Side-chain replacements in a minibinder against a Bacteroidota recombinase

Target, a recombinase from Bacteroidota (possibly one domain of it): MPIKRCSDQKRQTLEEFYSEWASSESDTSSGIGKCMLSIIEFINVTFKETQIYGLTSHAHLLLRPIDNWTEVDWFVAFVSNGKDFHIEYRVPKNKQSWENAKVTGEAKSFEKFKKFLIIAMTESEGWTESQELKKLYLKWKTQSE

Starting minibinder, 94 residues: GDLFELVRGRRRLTEDGRVIEARIRPVRPLAVTARRTVTIGRSVRLTVEVEPDPDDPDVLVVRIRKAEGGLLPLDFNAAALRAVVNRVLDEIRQ

In silico complex, binder last:
């Protein structure tokens, strides 16, 4: 199931948004656009039955399990220029080590980022009903060692 | 009772799993470099490293990770952090 743009930003699809970045005259913006498109493709290929909505904030892609606004919470946020992958995710209040604690991570490769994305989606508890996410989480843990 | 005040926390996802870095202000002044292993529950072994903050002599930097690597327990919450840090501070002062 392809990732859907949140209805608050439906003027463009996520692919249209990041294609504009990829076409930028700036090498920095172009690099970000191309990398974010590759990550979106990975998400679309990987999650066939898991509903994911996307919201953009500058170059960052913010993920959540539902479209509608009840609180200003994203579950997972990330951005990359192809060399550095930055990811951040929220955790449930009862698992926070201090008030409003979030988890941040940085990866230097797409393969590491894929693992971090699976961890982030799982540990944020935004997609607890997703069986394909649960299987991926177990698979990555087993292959990781 | 807590033996410290949390000044700032950072929870990071790394290749080895998850690391908590806590900057704390001990209730009684303490400037030490130390490393301890703490077991929580039946089998979760943690490495806890403590060192003075180079920018603030009243602050200790405490780094917590699983000793064998991997992810800290999902439920490593505020109570768990308090218990681990208090235990390490007690052990250092002995």
């Amino acid at each position: 199931m392809p990732i859907k743009r949140c209805s608050d930003q439906k003027r463009q699809t996520l692919e249209e948004f990041y294609s504009e970045w990829a076409s930028s005259e700036s090498d920095t913006s172009s690099g970000i656009g191309k990398c974010m498109l590759s990550i979106i493709e990975f998400i679309n290929v990987t999650f066939k039955e898991t509903q994911i909505y996307g919201l953009t904030s500058h170059a960052h892609l913010l993920l959540r399990p539902i479209d509608n606004w009840t609180e200003v919470d994203w579950f997972v946020a990330f951005v990359s220029n192809g060399k550095d992958f930055h990811i951040e995710y929220r955790v449930p209040k009862n698992k926070q080590s201090w008030e409003n604690a979030k988890v941040t991570g940085e990866a230097k490769s797409f393969e590491k980022f894929k693992k971090f994305l699976i961890i982030a989606m799982t540990e944020s508890e935004g997609w607890t009903e997703s069986q394909e996410l649960k299987k991926l989480y177990l698979k990555w843990k087993t292959q990781s060692e | 009772g807590d033996l410290f005040e949390l000044v700032r926390g950072r929870r990071r996802l790394t290749e080895d799993g998850r690391v908590i870095e806590a900057r704390i202000r001990p209730v009684r002044p303490l400037a030490v470099t130390a490393r301890r292993t703490v077991t929580i529950g039946r089998s979760v072994r943690l490495t806890v490293e403590v060192e003075p903050d180079p920018d603030d002599p009243d602050v200790l930097v405490v780094r917590i990770r699983k000793a064998e690597g991997g992810l800290l327990p999902l439920d490593f919450n505020a109570a768990a952090l308090r218990a681990v840090v208090n235990r390490v501070l007690d052990e250092i002062r002995q």

The site on the target centered on a strand running from Lys102 to Glu106. Beside it lay a loop, Asn94 to Trp98, and a surface formed by strand residue Tyr89 and helical residues Lys112, Phe116, Ile119, Glu123 and Tyr137. The binder's first strand made backbone hydrogen bonds with target Thr104. All structures and binding outcomes here were predicted by computer, and none was measured.

A script chose the replacements, and each candidate was compared with its parent, the best design up to that point. Replacements always came in groups, which limited what could be assigned to any one of them.

The first candidate was R10V/N77S. Binder Arg10 only grazed target Trp98, while Asn77, in a binder loop, rested against target Lys95. Predicted affinity was lower. Ser77 lost the Lys95 contact, and its neighbor Ala78 lost a backbone hydrogen bond to target Gln96. Val10 stayed peripheral, so the loosened loop seemed the likelier cause.

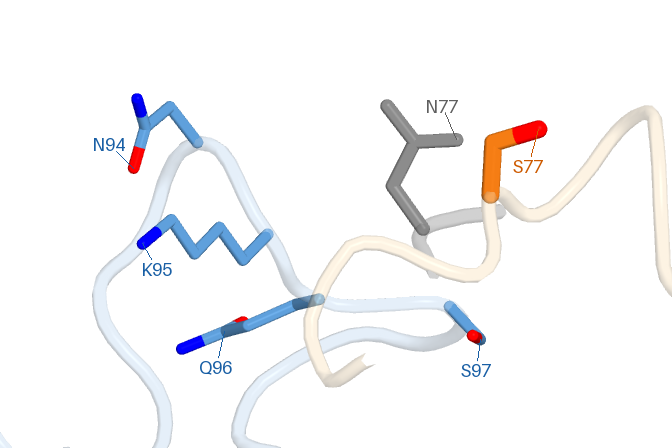
N77S beside target Asn94, Lys95, Gln96 and Ser97, with the old side chain in gray, the new one in orange and target residues in blue. In every panel, a dashed line is a polar contact in that particular model; the text goes by what most predictions agree on, which may be fewer bonds.

R11F/L13V/R18S changed the binder's first two strands. Arg11 had touched target Trp98 and Val103 and hydrogen-bonded to the Lys95 backbone, Leu13 had sat against Phe116 and Ile119, and Arg18 had met Val103 and formed a salt bridge with Glu123. The combination was predicted to be deleterious. The strand pairing survived, but Phe11 lost the Lys95 bond, Val13 fell short of Ile119, and Ser18 made no lasting contact. Any of these losses could have mattered.

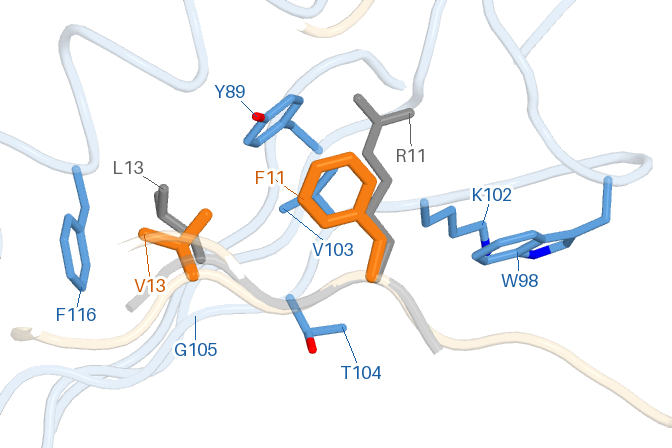
R11F and L13V with target Trp98, Val103, Thr104 and Phe116.

L6F/R10F put aromatic rings on the first strand, where Leu6 lay against target Trp98 and Arg10 brushed it. Predicted affinity was essentially unchanged, and the parent was kept. Each phenylalanine reproduced the old contact, suggesting that the rings found little extra surface to cover.

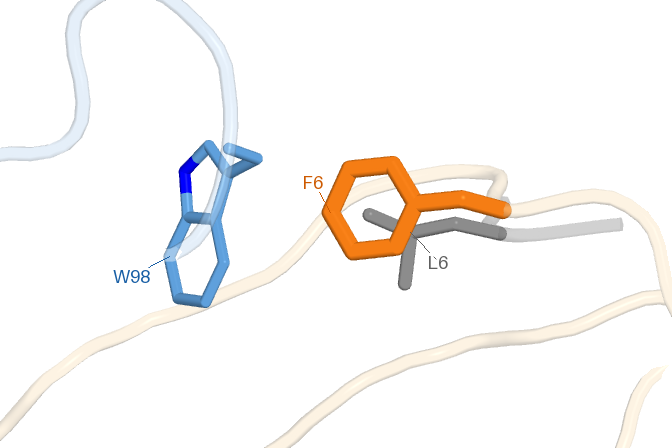
L6F next to target Trp98.

In L13F/R18V/L71P, the affected residues were Leu13, against target Phe116 and Ile119, Arg18, paired with Glu123, and loop residue Leu71, against Tyr137. This was expected to be a much weaker binder. It could not be placed reliably on the target, so no new contacts could be read. Disturbing three contact points together may have been too much.

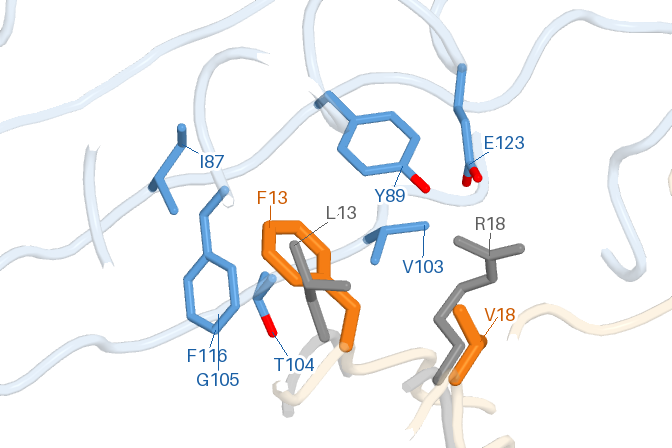
L13F and R18V with target Tyr89, Val103, Phe116 and Glu123.

R12Q/E15N removed two binder charges. Arg12 had skimmed target Val103 and Thr104, and Glu15, in the loop after the first strand, had leaned on Lys112. The pair was predicted to be neutral and was not kept. Gln12 remained marginal and Asn15 only grazed Lys112, while binder Leu13 added contacts with Tyr89 and Val103. Neither charge appeared essential in this parent.

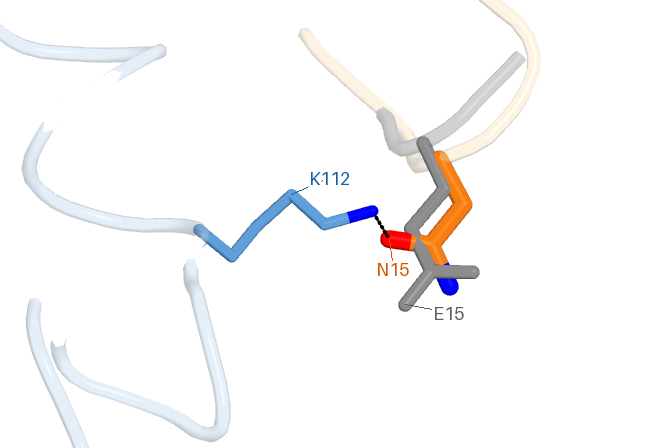
E15N beside target Lys112.

L6M/L13I exchanged two first-strand leucines, one touching target Trp98 and the other Phe116 and Ile119. Predicted affinity fell. Both new residues kept those partners, and Ile13 added Val103, so the contacts did not explain the result. Isoleucine branches closer to the backbone and methionine is more flexible, and either might have fitted less well.

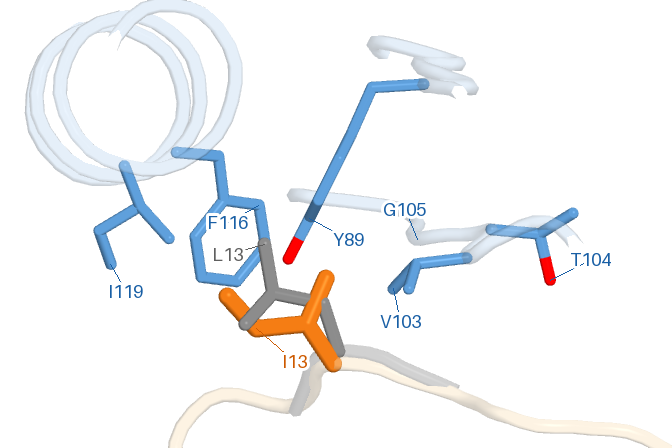
L13I among target Val103, Thr104, Phe116 and Ile119.

L3Q/A22V involved two binder residues with no persistent target contact, Leu3 in a loop and Ala22 on the second strand. Predicted affinity was higher, and this candidate became the parent. Gln3 still made no lasting contact, but Val22 now reached target Trp98. Its two extra methyl groups plausibly extended the hydrophobic cluster around the indole ring, although a contribution from Gln3 could not be excluded.

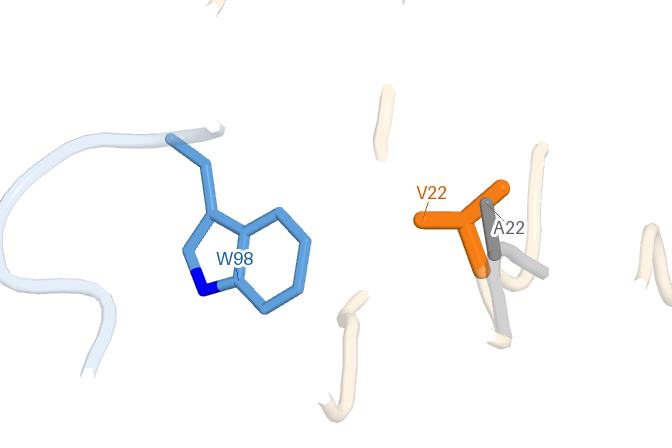
A22V next to target Trp98.

Next came R11K/L81F. Arg11 had contacted target Trp98, Val103 and the Lys95 backbone, and Leu81, in the binder's helix, had also touched Trp98. The pair was predicted to be beneficial, and both were carried forward. Lys11 hydrogen-bonded to Ser97 in place of Lys95 and added a backbone hydrogen bond to Thr104. Phe81 covered both Ser97 and Trp98, and binder Arg18 settled against Val103. Broader coverage of the target loop was a reasonable explanation, with neither replacement isolated.

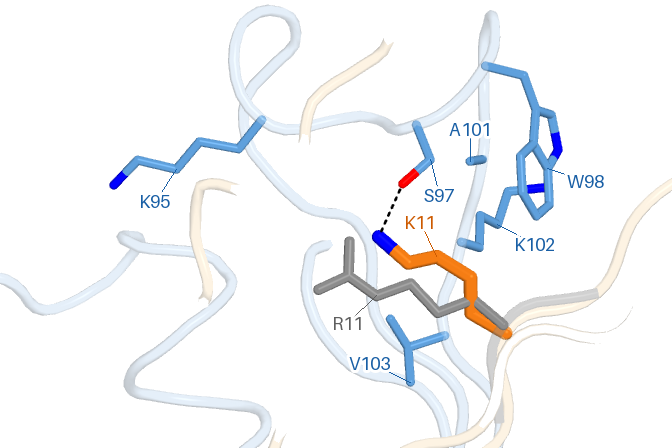
R11K with target Lys95, Ser97, Trp98 and Val103.

R12M/L13W altered the lightly engaged Arg12 and its neighbor Leu13, which lay against target Phe116 and Ile119. A weaker binder was predicted. Trp13 spread over Tyr89, Val103, Gly105 and Phe116 and added a backbone bond to Glu106, but lost Ile119. Binder Arg18 also lost its Val103 contact and a hydrogen bond it had been making to Tyr89. The large ring probably gained its contacts at that residue's expense.

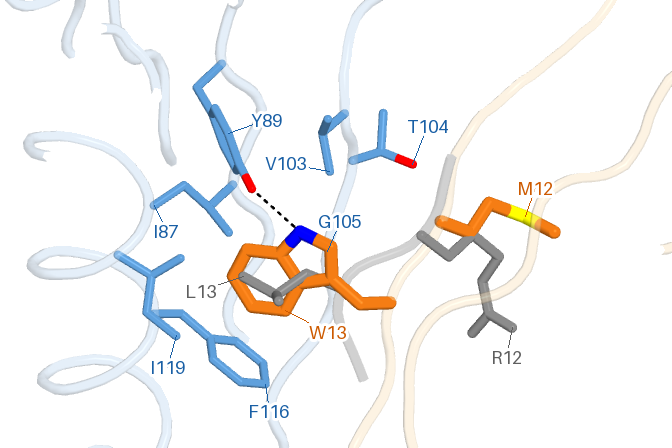
L13W and R12M with target Tyr89, Val103, Thr104, Phe116 and Ile119.

K11Q/R12E made the first strand less positive, at Lys11, which bonded to target Ser97, and Arg12, which skimmed Val103 and Thor104. Predicted affinity stayed about level, so the parent remained. Gln11 retained the backbone bonds and the contacts with Trp98 and Val103, while the Ser97 bond and the bond from binder Arg18 to Tyr89 disappeared. This stretch seemed to depend more on strand pairing than on positive charge.

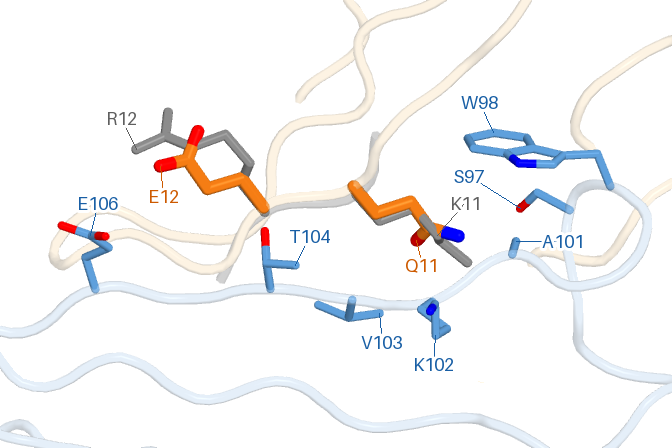
K11Q and R12E with target Ser97, Trp98, Val103 and Thr104.

R10F/R18Q/R42Y combined two outlying binder positions with a well-connected one. Arg10 grazed target Trp98, loop residue Arg42 had no regular partner, and Arg18 engaged Tyr89, Val103 and Glu123. The candidate was expected to be a stronger binder and became the parent with all three replacements. Gln18 hydrogen-bonded to both Tyr89 and Glu123, as an amide can by acting as donor and acceptor. Phe10 and Tyr42 added no contacts, and binder Lys11 lost Ser97, Trp98 and its extra Thr104 bond. Gln18 was the most visible contributor, but the contacts alone did not establish the cause.

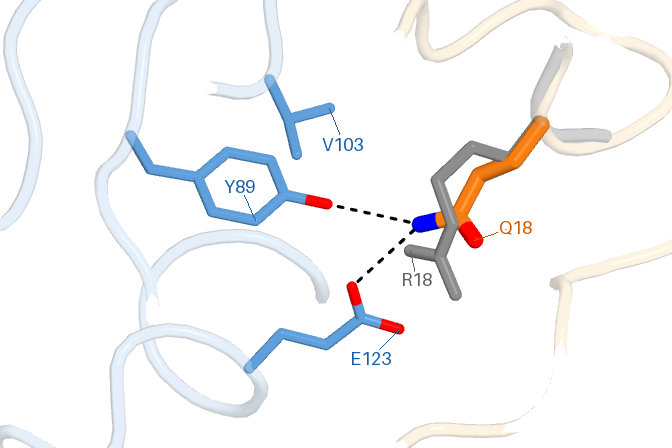
R18Q with target Tyr89, Val103 and Glu123.

T14Y/E15L changed the loop between the first two strands. Thr14 lightly touched target Phe116, and Glu15 by now formed a salt bridge with Lys112. Predicted affinity was far lower, and no dependable bound arrangement emerged. Leucine could not have kept the salt bridge, but asparagine had been tolerated in an earlier parent, so the loss of polarity or the bulk of Tyr14 may also have mattered.

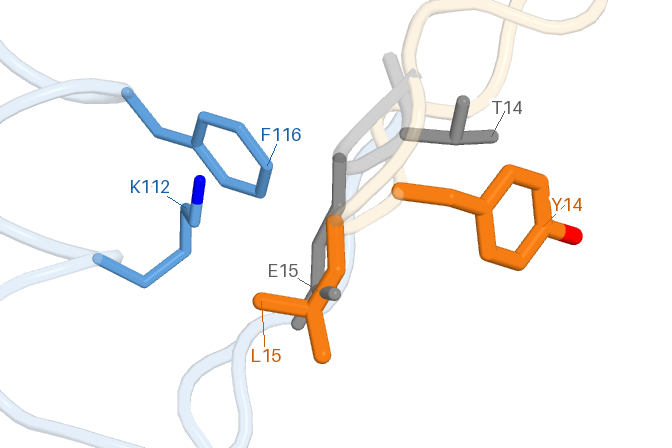
E15L and T14Y near target Lys112 and Phe116.

In L6M/L71I/N77S, binder Leu6 had touched target Trp98, Leu71 had spanned Ile119 and Tyr137, and Asn77 had rested on Lys95. The set was predicted to be strongly deleterious. Met6 kept its partner, but Ile71 lost Tyr137, Ser77 lost Lys95, and binder Gln18 lost both hydrogen bonds. The interface apparently loosened at the target's loop and helices together.

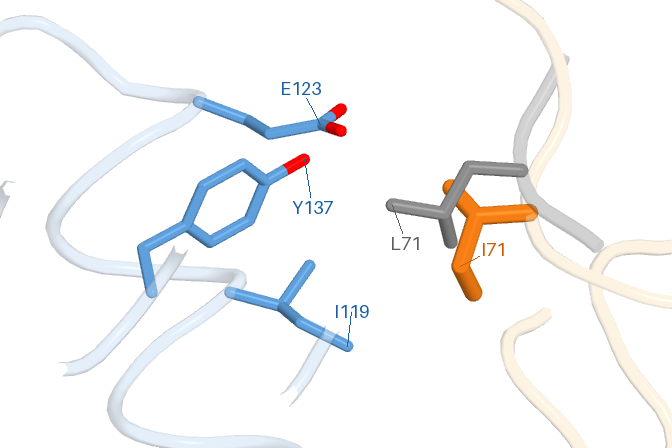
L71I with target Ile119, Glu123 and Tyr137.

R12W/N77Y introduced large aromatics at Arg12, on the fringe of target Val103 and Thr104, and Asn77, against Lys95. Predicted affinity dropped sharply, and the binder's placement was too uncertain to interpret. Position 12 had already accepted glutamine and glutamate, which cast some suspicion on Tyr77 without clearing the much larger Trp12.

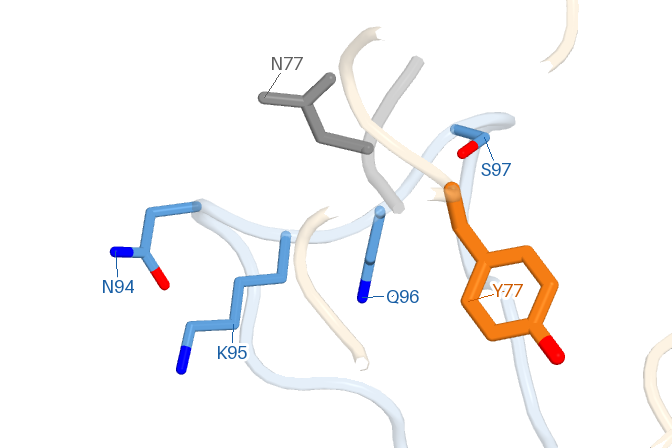
N77Y beside target Asn94, Lys95, Gln96 and Ser97.

L13M/N77D roughly preserved size at Leu13, on target Phe116 and Ile119, and at Asn77, on Lys95. The prediction was for weaker binding. Met13 kept its partners and added Tyr89, but Asp77 only brushed the target loop, and binder Gln18 lost its bond to Glu123. A negative charge near Lys95 produced no salt bridge, and the two weakened contacts may have outweighed the new one.

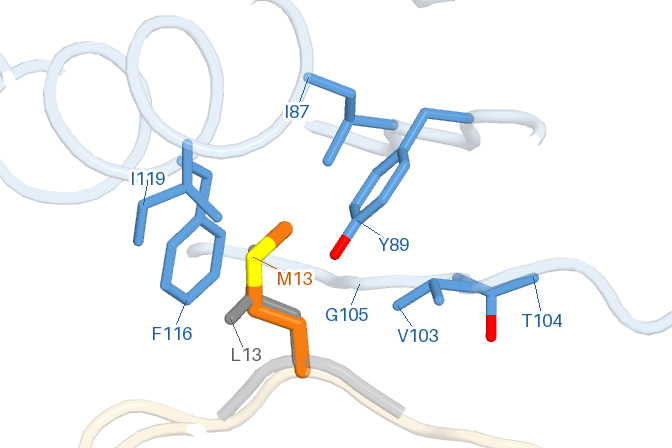
L13M among target Tyr89, Thr104, Phe116 and Ile119.

L13F/F76L swapped residue types between Leu13, against target Phe116 and Ile119, and loop residue Phe76, whose backbone bonded to Ser97. A much weaker binder was expected. Leu76 kept that bond and Phe13 added Tyr89 and Gly105, but binder Gln18 lost Glu123 and Leu71 lost both Ile119 and Tyr137. Binder Leu72 and Pro73 met target Lys141 and Glu123, respectively, while binder Asp75 came close to the likewise negative Glu123. Either replacement could have prompted this apparent shift of the loop.

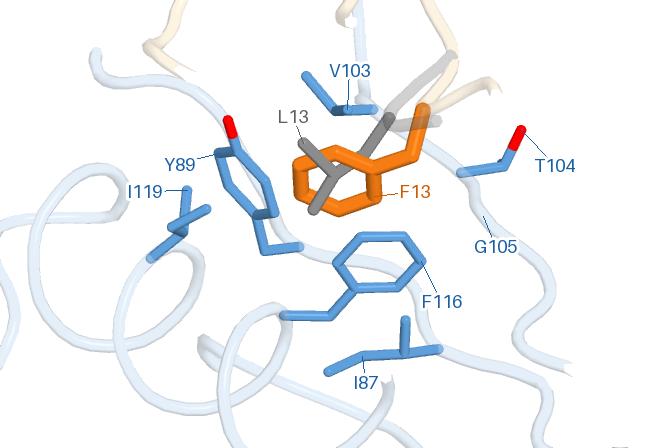
L13F with target Tyr89, Gly105, Phe116 and Ile119.

K11R/E15K restored arginine at binder position 11, which contacted target Val103 and Thor104, and reversed the charge facing Lys112. Predicted affinity was much lower, with no trustworthy model of the complex. Arginine had been compatible with the starting interface, so repulsion between binder Lys15 and target Lys112 was the more natural inference.

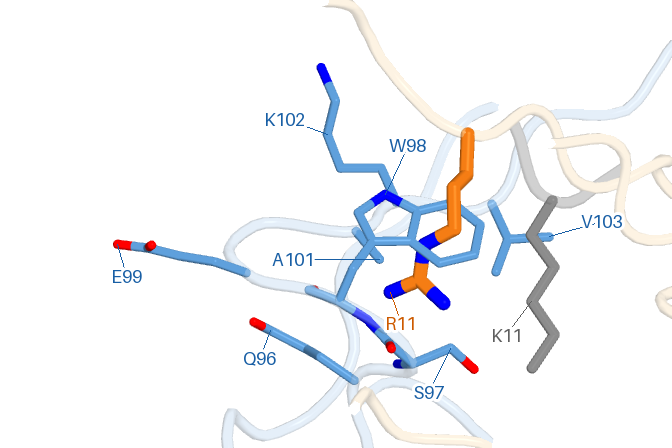
K11R, laid onto the parent's pose, with target Ser97, Trp98 and Val103.

L13K/F81D placed charges at Leu13, which faced target Phe116 and Ile119, and Phe81, which covered Ser97 and Trp98. The pair was predicted to be highly deleterious, and the binder found no convincing position. Burying a charge against nonpolar surface costs hydration without supplying a partner, which could have applied at either site.

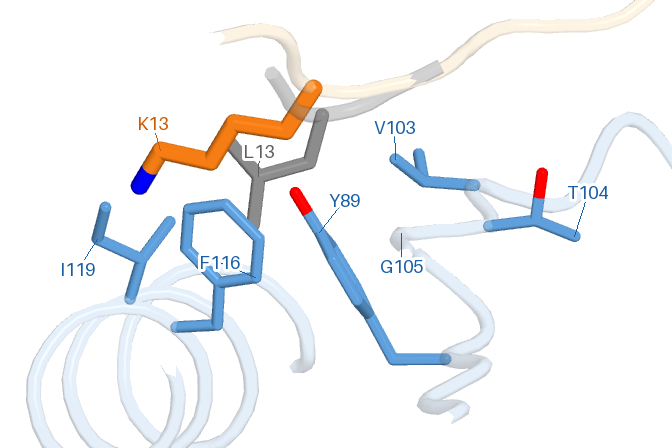
L13K, laid onto the parent's pose, with target Val103, Phe116 and Ile119.

Q18H/N77H put histidine at Gln18, bonded to target Tyr89 and Glu123, and at Asn77, against Lys95. Predicted affinity fell steeply. His18 preserved both hydrogen bonds, whereas His77 lost Lys95 and merely grazed Asn94. That pointed toward position 77, in line with its other variants, though His18 might also have carried a cost.

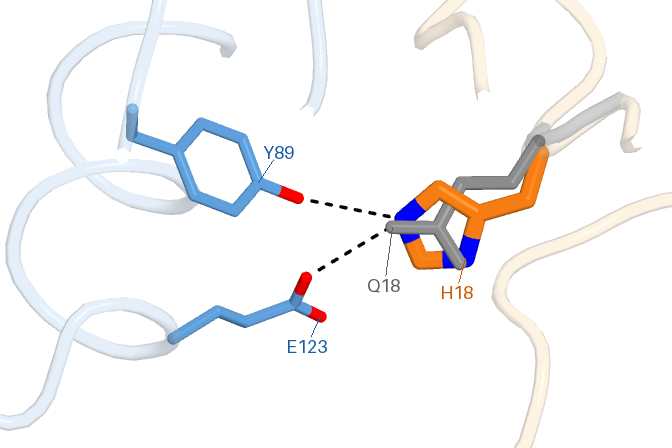
Q18H with target Tyr89 and Glu123.

The best design overall carried L3Q/R10F/R11K/R18Q/A22V/R42Y/L81F. Its predicted affinity was far higher than that of the starting design, and its interface was modeled with confidence.

Final sequence: GDQFELVRGFKRLTEDGQVIEVRIRPVRPLAVTARRTVTIGYSVRLTVEVEPDPDDPDVLVVRIRKAEGGLLPLDFNAAAFRAVVNRVLDEIRQ

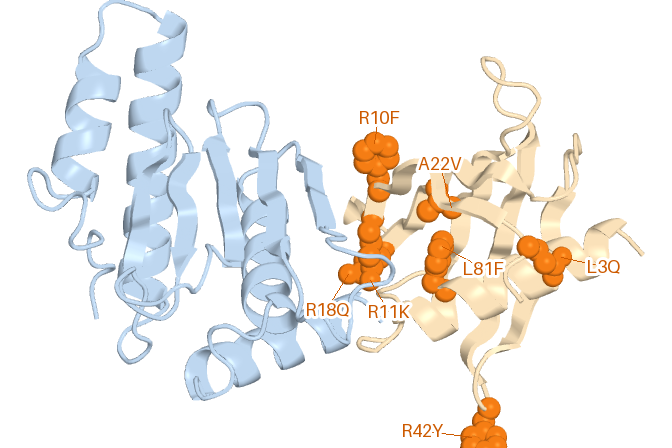
The final complex, with the target in pale blue, the binder in pale orange and side chains that differ from the start as orange spheres.

The predictions favored a binder strand paired with target Thr104 through the backbone at positions 11 and 13, together with a hydrophobic cluster of binder Leu6, Ile20, Val22 and Phe81 around target Trp98. At the target's helices they favored Leu13 against Phe116 and Ile119, Leu71 against Ile119 and Tyr137, and Leu74 beside Glu123. The preferred polar residues were Gln18, bridging target Tyr89 and Glu123, Glu15, facing Lys112, and Asn77, resting on Lys95 between the backbone bonds from binder Phe76 to Ser97 and Ala78 to Gln96. Binder positions 10 and 12 looked more permissive, and position 11 accepted lysine or glutamine.

The predictions argued against putting charges on the hydrophobic patches, placing a positive or nonpolar residue opposite target Lys112, and disturbing binder Leu71. Every candidate that replaced binder Leu13 or Asn77 also had lower predicted affinity, even with conservative choices. Neither was ever changed alone, but the pattern favored keeping leucine and asparagine at those two positions.